Student: The target is DNA polymerase V from Enterobacter: MPRSYEIRAAFVEAIQQNQEGYICIRTSDFIASLRKKNWHFTQDDANAWIKQYQPDFADKTTDGSENRYWILRNMGRVF

The starting antibody Fv, numbered sequentially along each chain, is: VH: QVQLVQSGAEVKKPGASVKVSCKAFGYTFTDHDIHWVRQAPGQGLEWVGWIDTESGETNYAQKFQGRVTMTRDTSISTAYMELSRLRSDDTAVYYCAREKTIITPFDIWGQGTMVTVSS VL: DIQMTQSPSSVSASVGDRVTIACRASESVSVFLNWYQQRPGKAPQLLIYAIDILQSGVPSRFSGSGSGTDFTLTINSLQPEDFATYYCQQSYTLPFTFGGGTKLEIK

Folding the sequences together gives this model.
């Protein structure tokens, strides 16, 4: 089982702020960050982890790809 | 209501150990991690360590490595911090704090537990 | 470890004043910069998270700003209840670290 704080750290390091000021993350950036820590997640693994452990991030993907686009809820904006 | 309630004040001699408890109310204990932070009299805040309440995984500040142990009992929604080989400069108020999310840390704090180490 | 440096260590100001408190990180903490208020004898309380987002219930006279390594807490129109010590904190990487605190005294 993956060690949870390293996976959480990889998630934190992949977070960005978009042009509108929303806090967001792409699944591919999370996977790249995990790889730097010697964790090798598939897109399915990464998406499942985000869904389970980061429920404050809403899936806002518009292109149907498994490289999901996740945006932090509750920043005072309607999506 | 969401709160963290800590065990009462402790007076210890140098060389002893202390175990502080932190009981969670009003939320699902395993959904949120617990951090421990201490504050010596008149001083600032110092992070002691963290426990993943779901898995039991821990991470401790280097200065406490080997002297601190953090555990939890999910059946009673309680986190524990044990500090051993106490010395006078361990005198502090020890707080537990809930990490709400990775973005919103330490939204709820326990009331603090004063630990006094004196001969 | 990321060192957090806070200035000033104390400030004395009058009700109605605008007060600013600076916080500097030894390396980038991304958006993971938080502010806490601690009144005498009480546990700290979360004031601001993610640089500039006010915690629920925090008056709008409080604001945060900054980016990367340099951050500021601002209190507009200081009130008597704002007498407290303020701490910045990074939550980017373990160990989480705090600034040394700024004690705000109201004349």
């Amino acid at each position: 089982m993956p060690r949870s704080y390293e996976i959480r750290a990889a998630f934190v390091e992949a977070i960005q702020q978009n042009q509108e000021g929303y806090i967001c993350i792409r699944t591919s950036d999370f996977i790249a960050s995990l790889r730097k820590k010697n964790w090798h997640f598939t897109q399915d693994d990464a998406n499942a982890w985000i869904k389970q452990y980061q429920p404050d991030f809403a899936d806002k993907t518009t292109d149907g790809s498994e490289n999901r686009y996740w945006i932090l809820r509750n920043m005072g904006r309607v999506f | 209501q969401v709160q963290l309630v800590q065990s009462g004040a402790e007076v210890k001699k140098p060389g002893a150990s202390v175990k502080v408890s932190c009981k969670a109310f009003g939320y699902t204990f395993t959904d949120h991690d617990i951090h421990w932070v201490r504050q010596a009299p008149g001083q600032g805040l110092e992070w002691v360590g963290w426990i993943d309440t779901e898995s039991g995984e821990t991470n401790y500040a280097q200065k406490f490595q080997g002297r601190v142990t953090m555990t939890r009992d999910t059946s009673i929604s309680t986190a524990y911090m044990e500090l051993s080989r106490l010395r006078s400069d361990d005198t502090a108020v020890y707080y537990c704090a809930r990490e709400k999310t990775i973005i919103t840390p330490f939204d709820i704090w326990g009331q603090g537990t004063m630990v006094t180490v004196s001969s | 470890d990321i060192q957090m440096t806070q200035s000033p260590s104390s400030v004395s100001a009058s009700v109605g004043d605008r007060v600013t408190i600076a916080c500097r990180a030894s390396e980038s903490v991304s958006v993971f910069l938080n502010w806490y208020q601690q009144r005498p004898g009480k546990a700290p309380q979360l004031l601001i998270y993610a640089i500039d987002i006010l915690q629920s219930g925090v008056p709008s006279r409080f604001s945060g700003s900054g980016s990367g390594t340099d951050f500021t807490l601002t209190i507009n129109s200081l009130q008597p209840e704002d007498f407290a010590t303020y701490y910045c904190q990074q939550s980017y990487t373990l160990p989480f670290t705090f600034g040394g605190g700024t004690k705000l005294e109201i004349k």

Tutor: All the structures and binding changes here are computed predictions, not laboratory measurements.

Student: Is heavy-chain tryptophan 50 to phenylalanine, with light-chain tyrosine 92 to leucine, neutral for binding?

Tutor: No, it is predicted to be very detrimental. In the parent sequence, our best so far, heavy-chain Trp50 rests against target Tyr5, and light-chain Tyr92 against target Val12 and Glu13. The variant cannot be placed reliably, and neither substitution can be blamed alone.

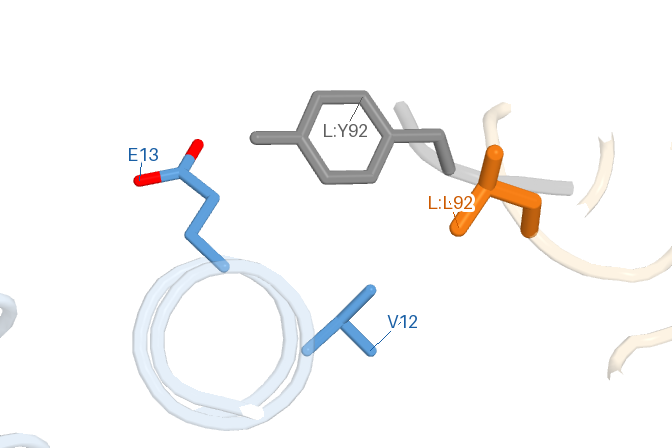
Light-chain tyrosine 92 to leucine near target Val12 and Glu13, with the old side chain gray, the new one orange and target residues blue. Here and below, any dashes link polar atoms that lie close in one sampled model; the text goes by what most predictions agree on, which may be fewer bonds.

Student: How does heavy-chain isoleucine 103 to glutamine, with light-chain phenylalanine 96 to tryptophan, alter the interaction?

Tutor: The predicted interaction is greatly diminished, with no dependable pose. Heavy-chain Ile103 sits on target Ile23, Phe57 and Leu72, a hydrophobic patch that probably suits a polar amide poorly. The larger light-chain ring near target Arg8 may also contribute.

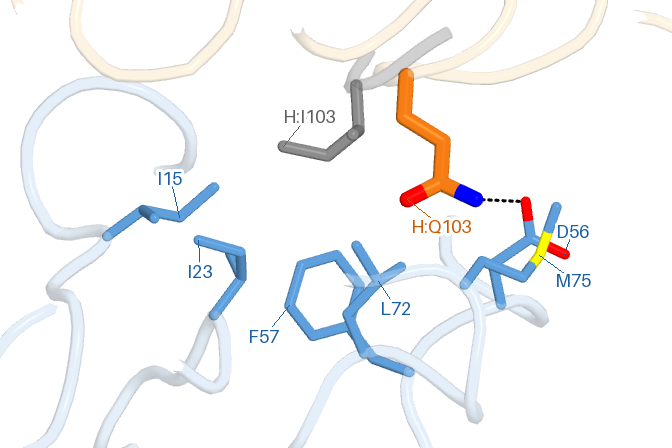
Heavy-chain isoleucine 103 to glutamine, with target Ile23, Phe57 and Leu72.

Student: I only have budget for improvements. Do heavy-chain glutamate 99 to glycine and isoleucine 103 to valine qualify together?

Tutor: They don't; predicted binding goes down. Glycine gives up the salt bridge to target Arg8, while the shorter valine keeps target Phe57 and Leu72 but loses Ile23.

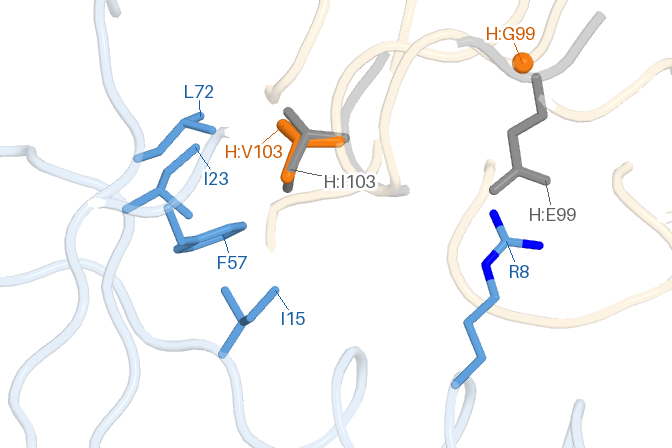
Heavy-chain glutamate 99 to glycine and isoleucine 103 to valine, with target Arg8, Ile23, Phe57 and Leu72.

Student: Is it neutral to combine heavy-chain isoleucine 103 to methionine and phenylalanine 106 to leucine with light-chain tyrosine 92 to arginine and phenylalanine 96 to tryptophan?

Tutor: No, the modelled effect is harmful. Heavy-chain Met103 misses target Phe57, and light-chain Arg92 loses target Glu13. The other two positions make little or no target contact either way.

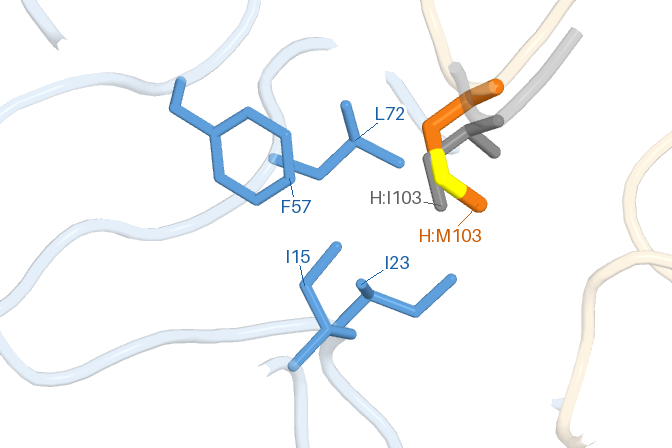
Heavy-chain isoleucine 103 to methionine, with target Ile23, Phe57 and Leu72.

Student: What does heavy-chain isoleucine 102 to valine do alongside light-chain tyrosine 92 to arginine?

Tutor: It leaves the predicted interaction about the same, so the parent sequence stays. Valine retains target Arg8, Phe11, Val12 and Gln54, adding a backbone hydrogen bond to Gln54. Arginine only grazes the target, but gains elsewhere, including hydrogen bonds to target Asp56 and Arg8, may compensate.

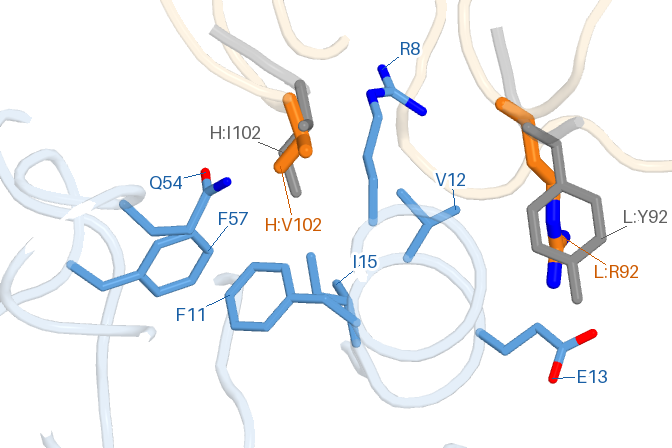
Heavy-chain isoleucine 102 to valine and light-chain tyrosine 92 to arginine, with target Arg8, Val12 and Gln54.

Student: Is a step with heavy-chain glutamate 54 to leucine, threonine 101 to asparagine and isoleucine 102 to asparagine, plus light-chain phenylalanine 32 to valine, worth funding?

Tutor: It isn't; computed binding falls, and the pose is uncertain. Heavy-chain Ile102 and light-chain Phe32 together cover target Phe11, Val12 and Ile15, so making one polar and shrinking the other plausibly costs hydrophobic packing.

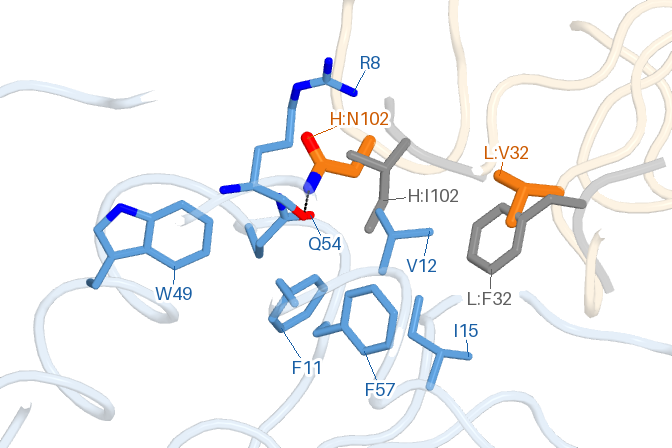
Heavy-chain isoleucine 102 to asparagine and light-chain phenylalanine 32 to valine, with target Phe11, Val12 and Ile15.

Student: Are heavy-chain tryptophan 50 to phenylalanine and asparagine 59 to glutamine, with light-chain serine 30 to isoleucine and leucine 94 to tryptophan, neutral?

Tutor: No, they are predicted to hurt. Three of these positions border target Tyr5, and light-chain Ser30 brushes target Ile15. Without a trustworthy pose, the contacts cannot explain the loss.

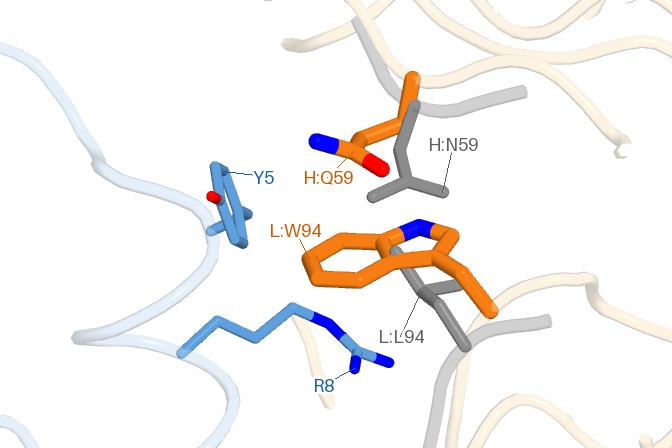
Light-chain leucine 94 to tryptophan and heavy-chain asparagine 59 to glutamine, with target Tyr5 and Arg8.

Student: How do heavy-chain isoleucine 34 to methionine, isoleucine 103 to methionine and threonine 104 to isoleucine, with light-chain phenylalanine 32 to leucine, affect the interaction?

Tutor: The predicted interaction is greatly enhanced, and this becomes the parent sequence. Heavy-chain Ile104 adds packing against target Asp56, and heavy-chain Met103 this time reaches target Ile23, Phe57 and Leu72. Light-chain Leu32 keeps target Val12 but loses Ile15, while light-chain Ser91 and Phe96 engage target Arg8. Heavy-chain Met34 makes no lasting target contact. The loops may fit better overall, but no single substitution earns the credit.

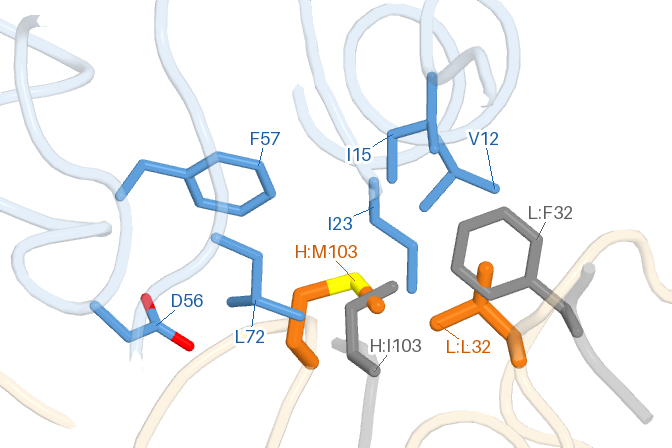
Heavy-chain isoleucine 103 to methionine and light-chain phenylalanine 32 to leucine, with target Val12, Ile23, Phe57 and Leu72.

Student: Do heavy-chain aspartate 33 to arginine, aspartate 52 to glutamate and serine 55 to tryptophan, with light-chain leucine 94 to glutamate, qualify for my budget?

Tutor: They don't; predicted binding drops sharply, leaving no reliable pose. Both aspartates form salt bridges with target Arg3 in the parent sequence, so an arginine there may be repelled. Light-chain position 94 also puts a charge where leucine meets target Tyr5.

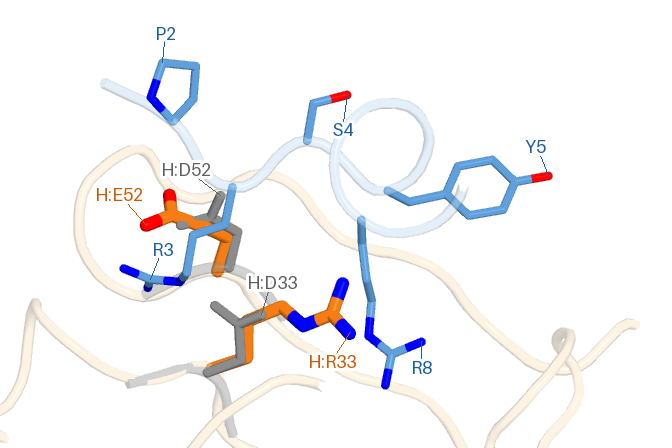
Heavy-chain aspartate 33 to arginine and aspartate 52 to glutamate, overlaid on the parent pose near target Arg3 and Ser4.

Student: Is a step with heavy-chain threonine 30 to lysine, aspartate 52 to glutamate, isoleucine 102 to leucine and methionine 103 to isoleucine neutral?

Tutor: No, it is computed to be detrimental. The first two substitutions lose a backbone hydrogen bond and a salt bridge to target Arg3. Leucine gains target Val12 but loses the hydrogen bond to target Gln54, and isoleucine misses target Ile23. Even conservative exchanges can disturb contacts.

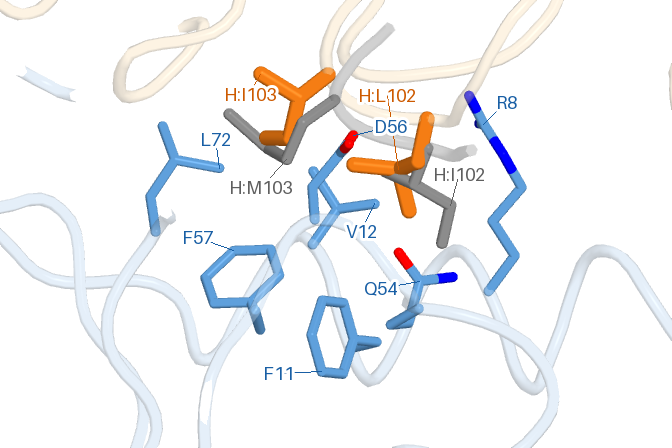
Heavy-chain isoleucine 102 to leucine and methionine 103 to isoleucine, with target Phe11, Gln54, Phe57 and Leu72.

Student: What happens with heavy-chain aspartate 31 to glutamine and tryptophan 50 to isoleucine?

Tutor: The modelled interaction is enhanced, and both substitutions join the parent sequence. Heavy-chain position 31 trades a backbone hydrogen bond with target Arg3 for a bond to the target Gln52 backbone and packing against Tyr53, perhaps through glutamine's longer reach. Isoleucine loses target Tyr5, so that contact appears dispensable here.

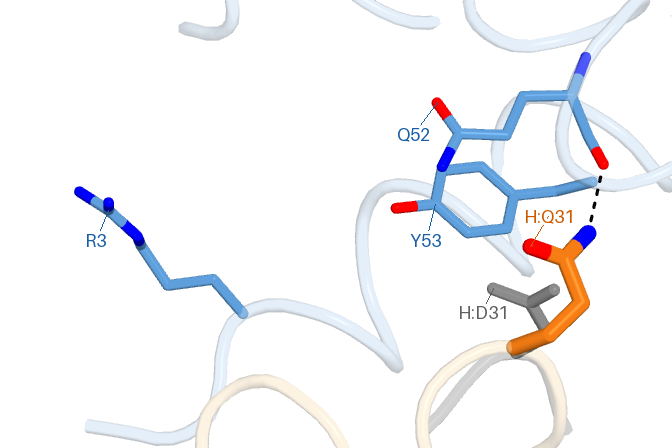
Heavy-chain aspartate 31 to glutamine, with target Arg3, Gln52 and Tyr53.

Student: Should I spend on heavy-chain glutamate 57 to tryptophan with light-chain alanine 50 to threonine?

Tutor: No; expected binding declines. Tryptophan meets target Tyr5 and threonine meets target Ile23, but glutamate's hydrogen bonds to the target backbone at Arg3 and Ser4 disappear. The pose shifts and loses contacts with target Gln52 and Tyr53, which may outweigh the new packing.

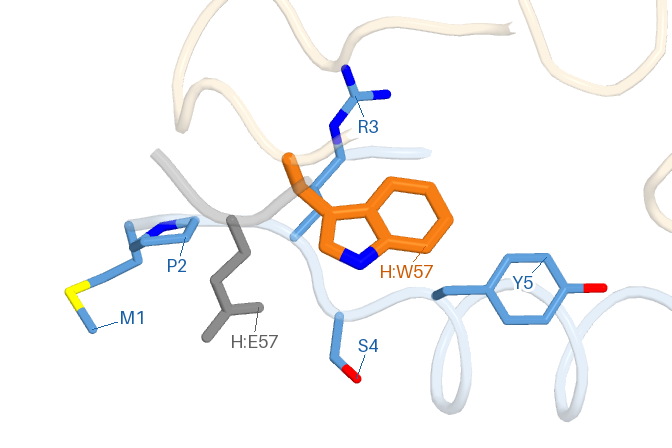
Heavy-chain glutamate 57 to tryptophan, with target Pro2, Arg3, Ser4 and Tyr5.

Student: Are heavy-chain aspartate 52 to lysine, glutamate 99 to tryptophan and threonine 101 to asparagine, with light-chain threonine 93 to tyrosine, neutral overall?

Tutor: No, the predicted harm is large, and no convincing pose emerges. Tryptophan cannot replace the salt bridge to target Arg8, and heavy-chain Thr101's hydrogen bond to target Asp56 is also at risk.

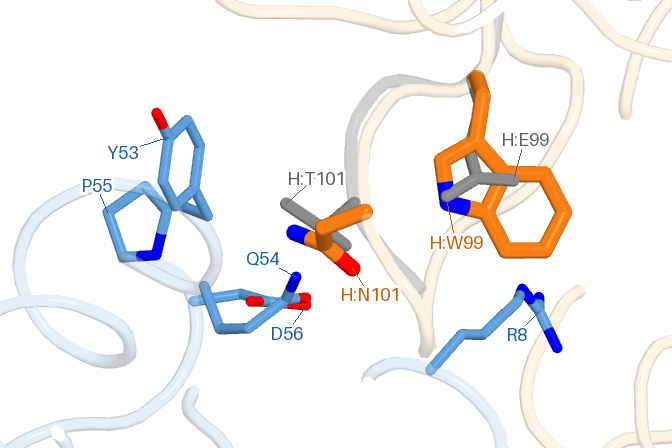
Heavy-chain glutamate 99 to tryptophan and threonine 101 to asparagine, overlaid on the parent pose near target Arg8 and Asp56.

Student: How do heavy-chain glutamine 31 to aspartate and threonine 101 to glycine change the interaction?

Tutor: It is predicted to be much weaker. Aspartate only skims target Gln52 and Tyr53, and glycine loses threonine's hold on target Gln54 and Asp56. A new salt bridge from heavy-chain Lys100 to target Asp56 apparently cannot compensate.

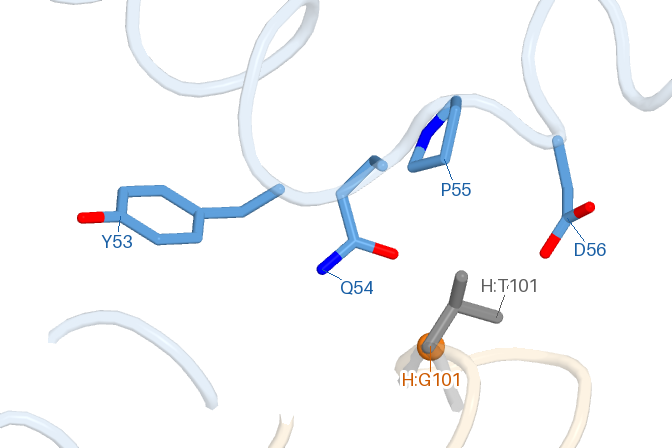
Heavy-chain threonine 101 to glycine, with target Gln54 and Asp56.

Student: Do light-chain tyrosine 49 to asparagine and phenylalanine 96 to proline make the cut?

Tutor: They don't; modelled binding goes down. Proline removes the ring lying against target Arg8, and asparagine loses a faint contact with target Asn74. Heavy-chain Ile104 also leaves target Asp56.

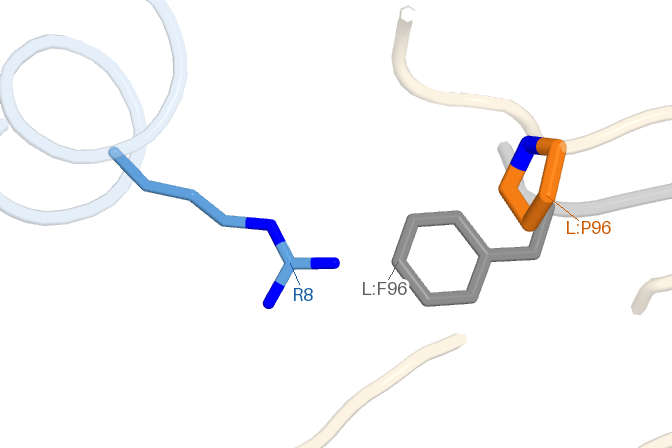
Light-chain phenylalanine 96 to proline, with target Arg8.

Student: Is binding indifferent to heavy-chain glutamate 54 to lysine, threonine 58 to tryptophan and threonine 101 to lysine, plus light-chain tyrosine 49 to glycine?

Tutor: No, it is predicted to suffer. Heavy-chain Lys101 forms a salt bridge with target Asp56, and tryptophan makes a backbone hydrogen bond with target Met1. However, hydrogen bonds to target Gln52, Tyr53 and Gln54 vanish, suggesting that this network matters more.

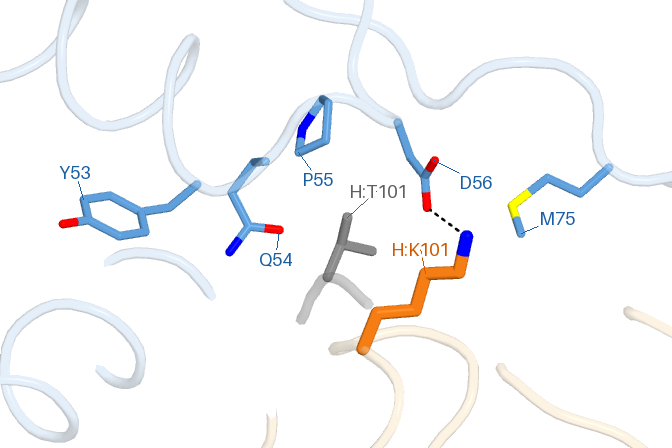
Heavy-chain threonine 101 to lysine, with target Tyr53, Gln54 and Asp56.

Student: What is the effect of heavy-chain glutamine 31 to aspartate, threonine 101 to asparagine and isoleucine 102 to valine, with light-chain leucine 94 to proline?

Tutor: The computed interaction is diminished. Asparagine still bonds to target Asp56, but the pose shifts and the same three hydrogen bonds to target Gln52, Tyr53 and Gln54 are lost. Proline also gives up target Tyr5.

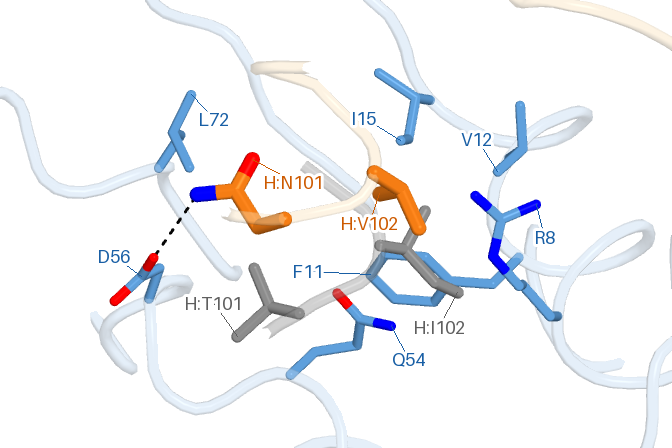
Heavy-chain threonine 101 to asparagine and isoleucine 102 to valine, with target Arg8, Phe11, Gln54 and Asp56.

Student: Does heavy-chain glutamine 31 to histidine, with light-chain serine 91 to tyrosine, qualify as an improvement?

Tutor: It doesn't; predicted binding decreases. Histidine loses target Gln52 and Tyr53, while tyrosine packs against target Arg8 in place of a backbone hydrogen bond. Neighbouring hydrogen bonds to target Tyr53 and Gln54 go too.

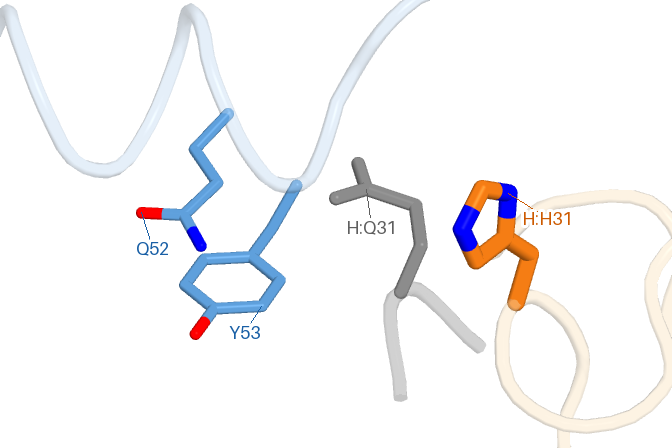
Heavy-chain glutamine 31 to histidine, with target Gln52 and Tyr53.

Student: Which design ranks highest overall?

Tutor: The one carrying heavy-chain Gln31, Met34, Ile50, Met103 and Ile104 with light-chain Leu32. Its interface is confidently modelled, and its predicted binding is far better than the start's: VH: QVQLVQSGAEVKKPGASVKVSCKAFGYTFTQHDMHWVRQAPGQGLEWVGIIDTESGETNYAQKFQGRVTMTRDTSISTAYMELSRLRSDDTAVYYCAREKTIMIPFDIWGQGTMVTVSS VL: DIQMTQSPSSVSASVGDRVTIACRASESVSVLLNWYQQRPGKAPQLLIYAIDILQSGVPSRFSGSGSGTDFTLTINSLQPEDFATYYCQQSYTLPFTFGGGTKLEIK

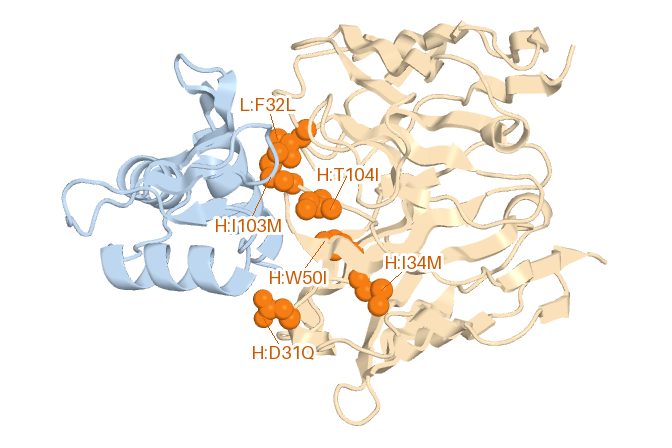
The whole final complex, with the target pale blue, the binder pale orange and side chains that differ from the start as orange spheres.

Student: So what does this target want from a binder?

Tutor: The substitutions come in groups, so individual preferences are inferences. The predictions favor hydrophobic side chains at heavy-chain 102 and 103: isoleucine against target Phe11, and methionine across target Ile23, Phe57 and Leu72. They favor surrounding target Arg8 with acidic heavy-chain Glu99, aromatic light-chain Phe96 and the light-chain Ser91 backbone. Light-chain Leu32 and Tyr92 cover target Val12, and light-chain Leu94 covers target Tyr5.

Around that core, they favor hydrogen bonds from heavy-chain Gln31, Glu54 and Thr101 to the target stretch from Gln52 to Asp56, with heavy-chain Ile104 packed alongside, and from heavy-chain Glu57 to the target's N-terminal backbone. They argue against polar residues at heavy-chain 102 or 103, removing the acid at heavy-chain 99, and trading those hydrogen bonds for extra bulk or a single new salt bridge.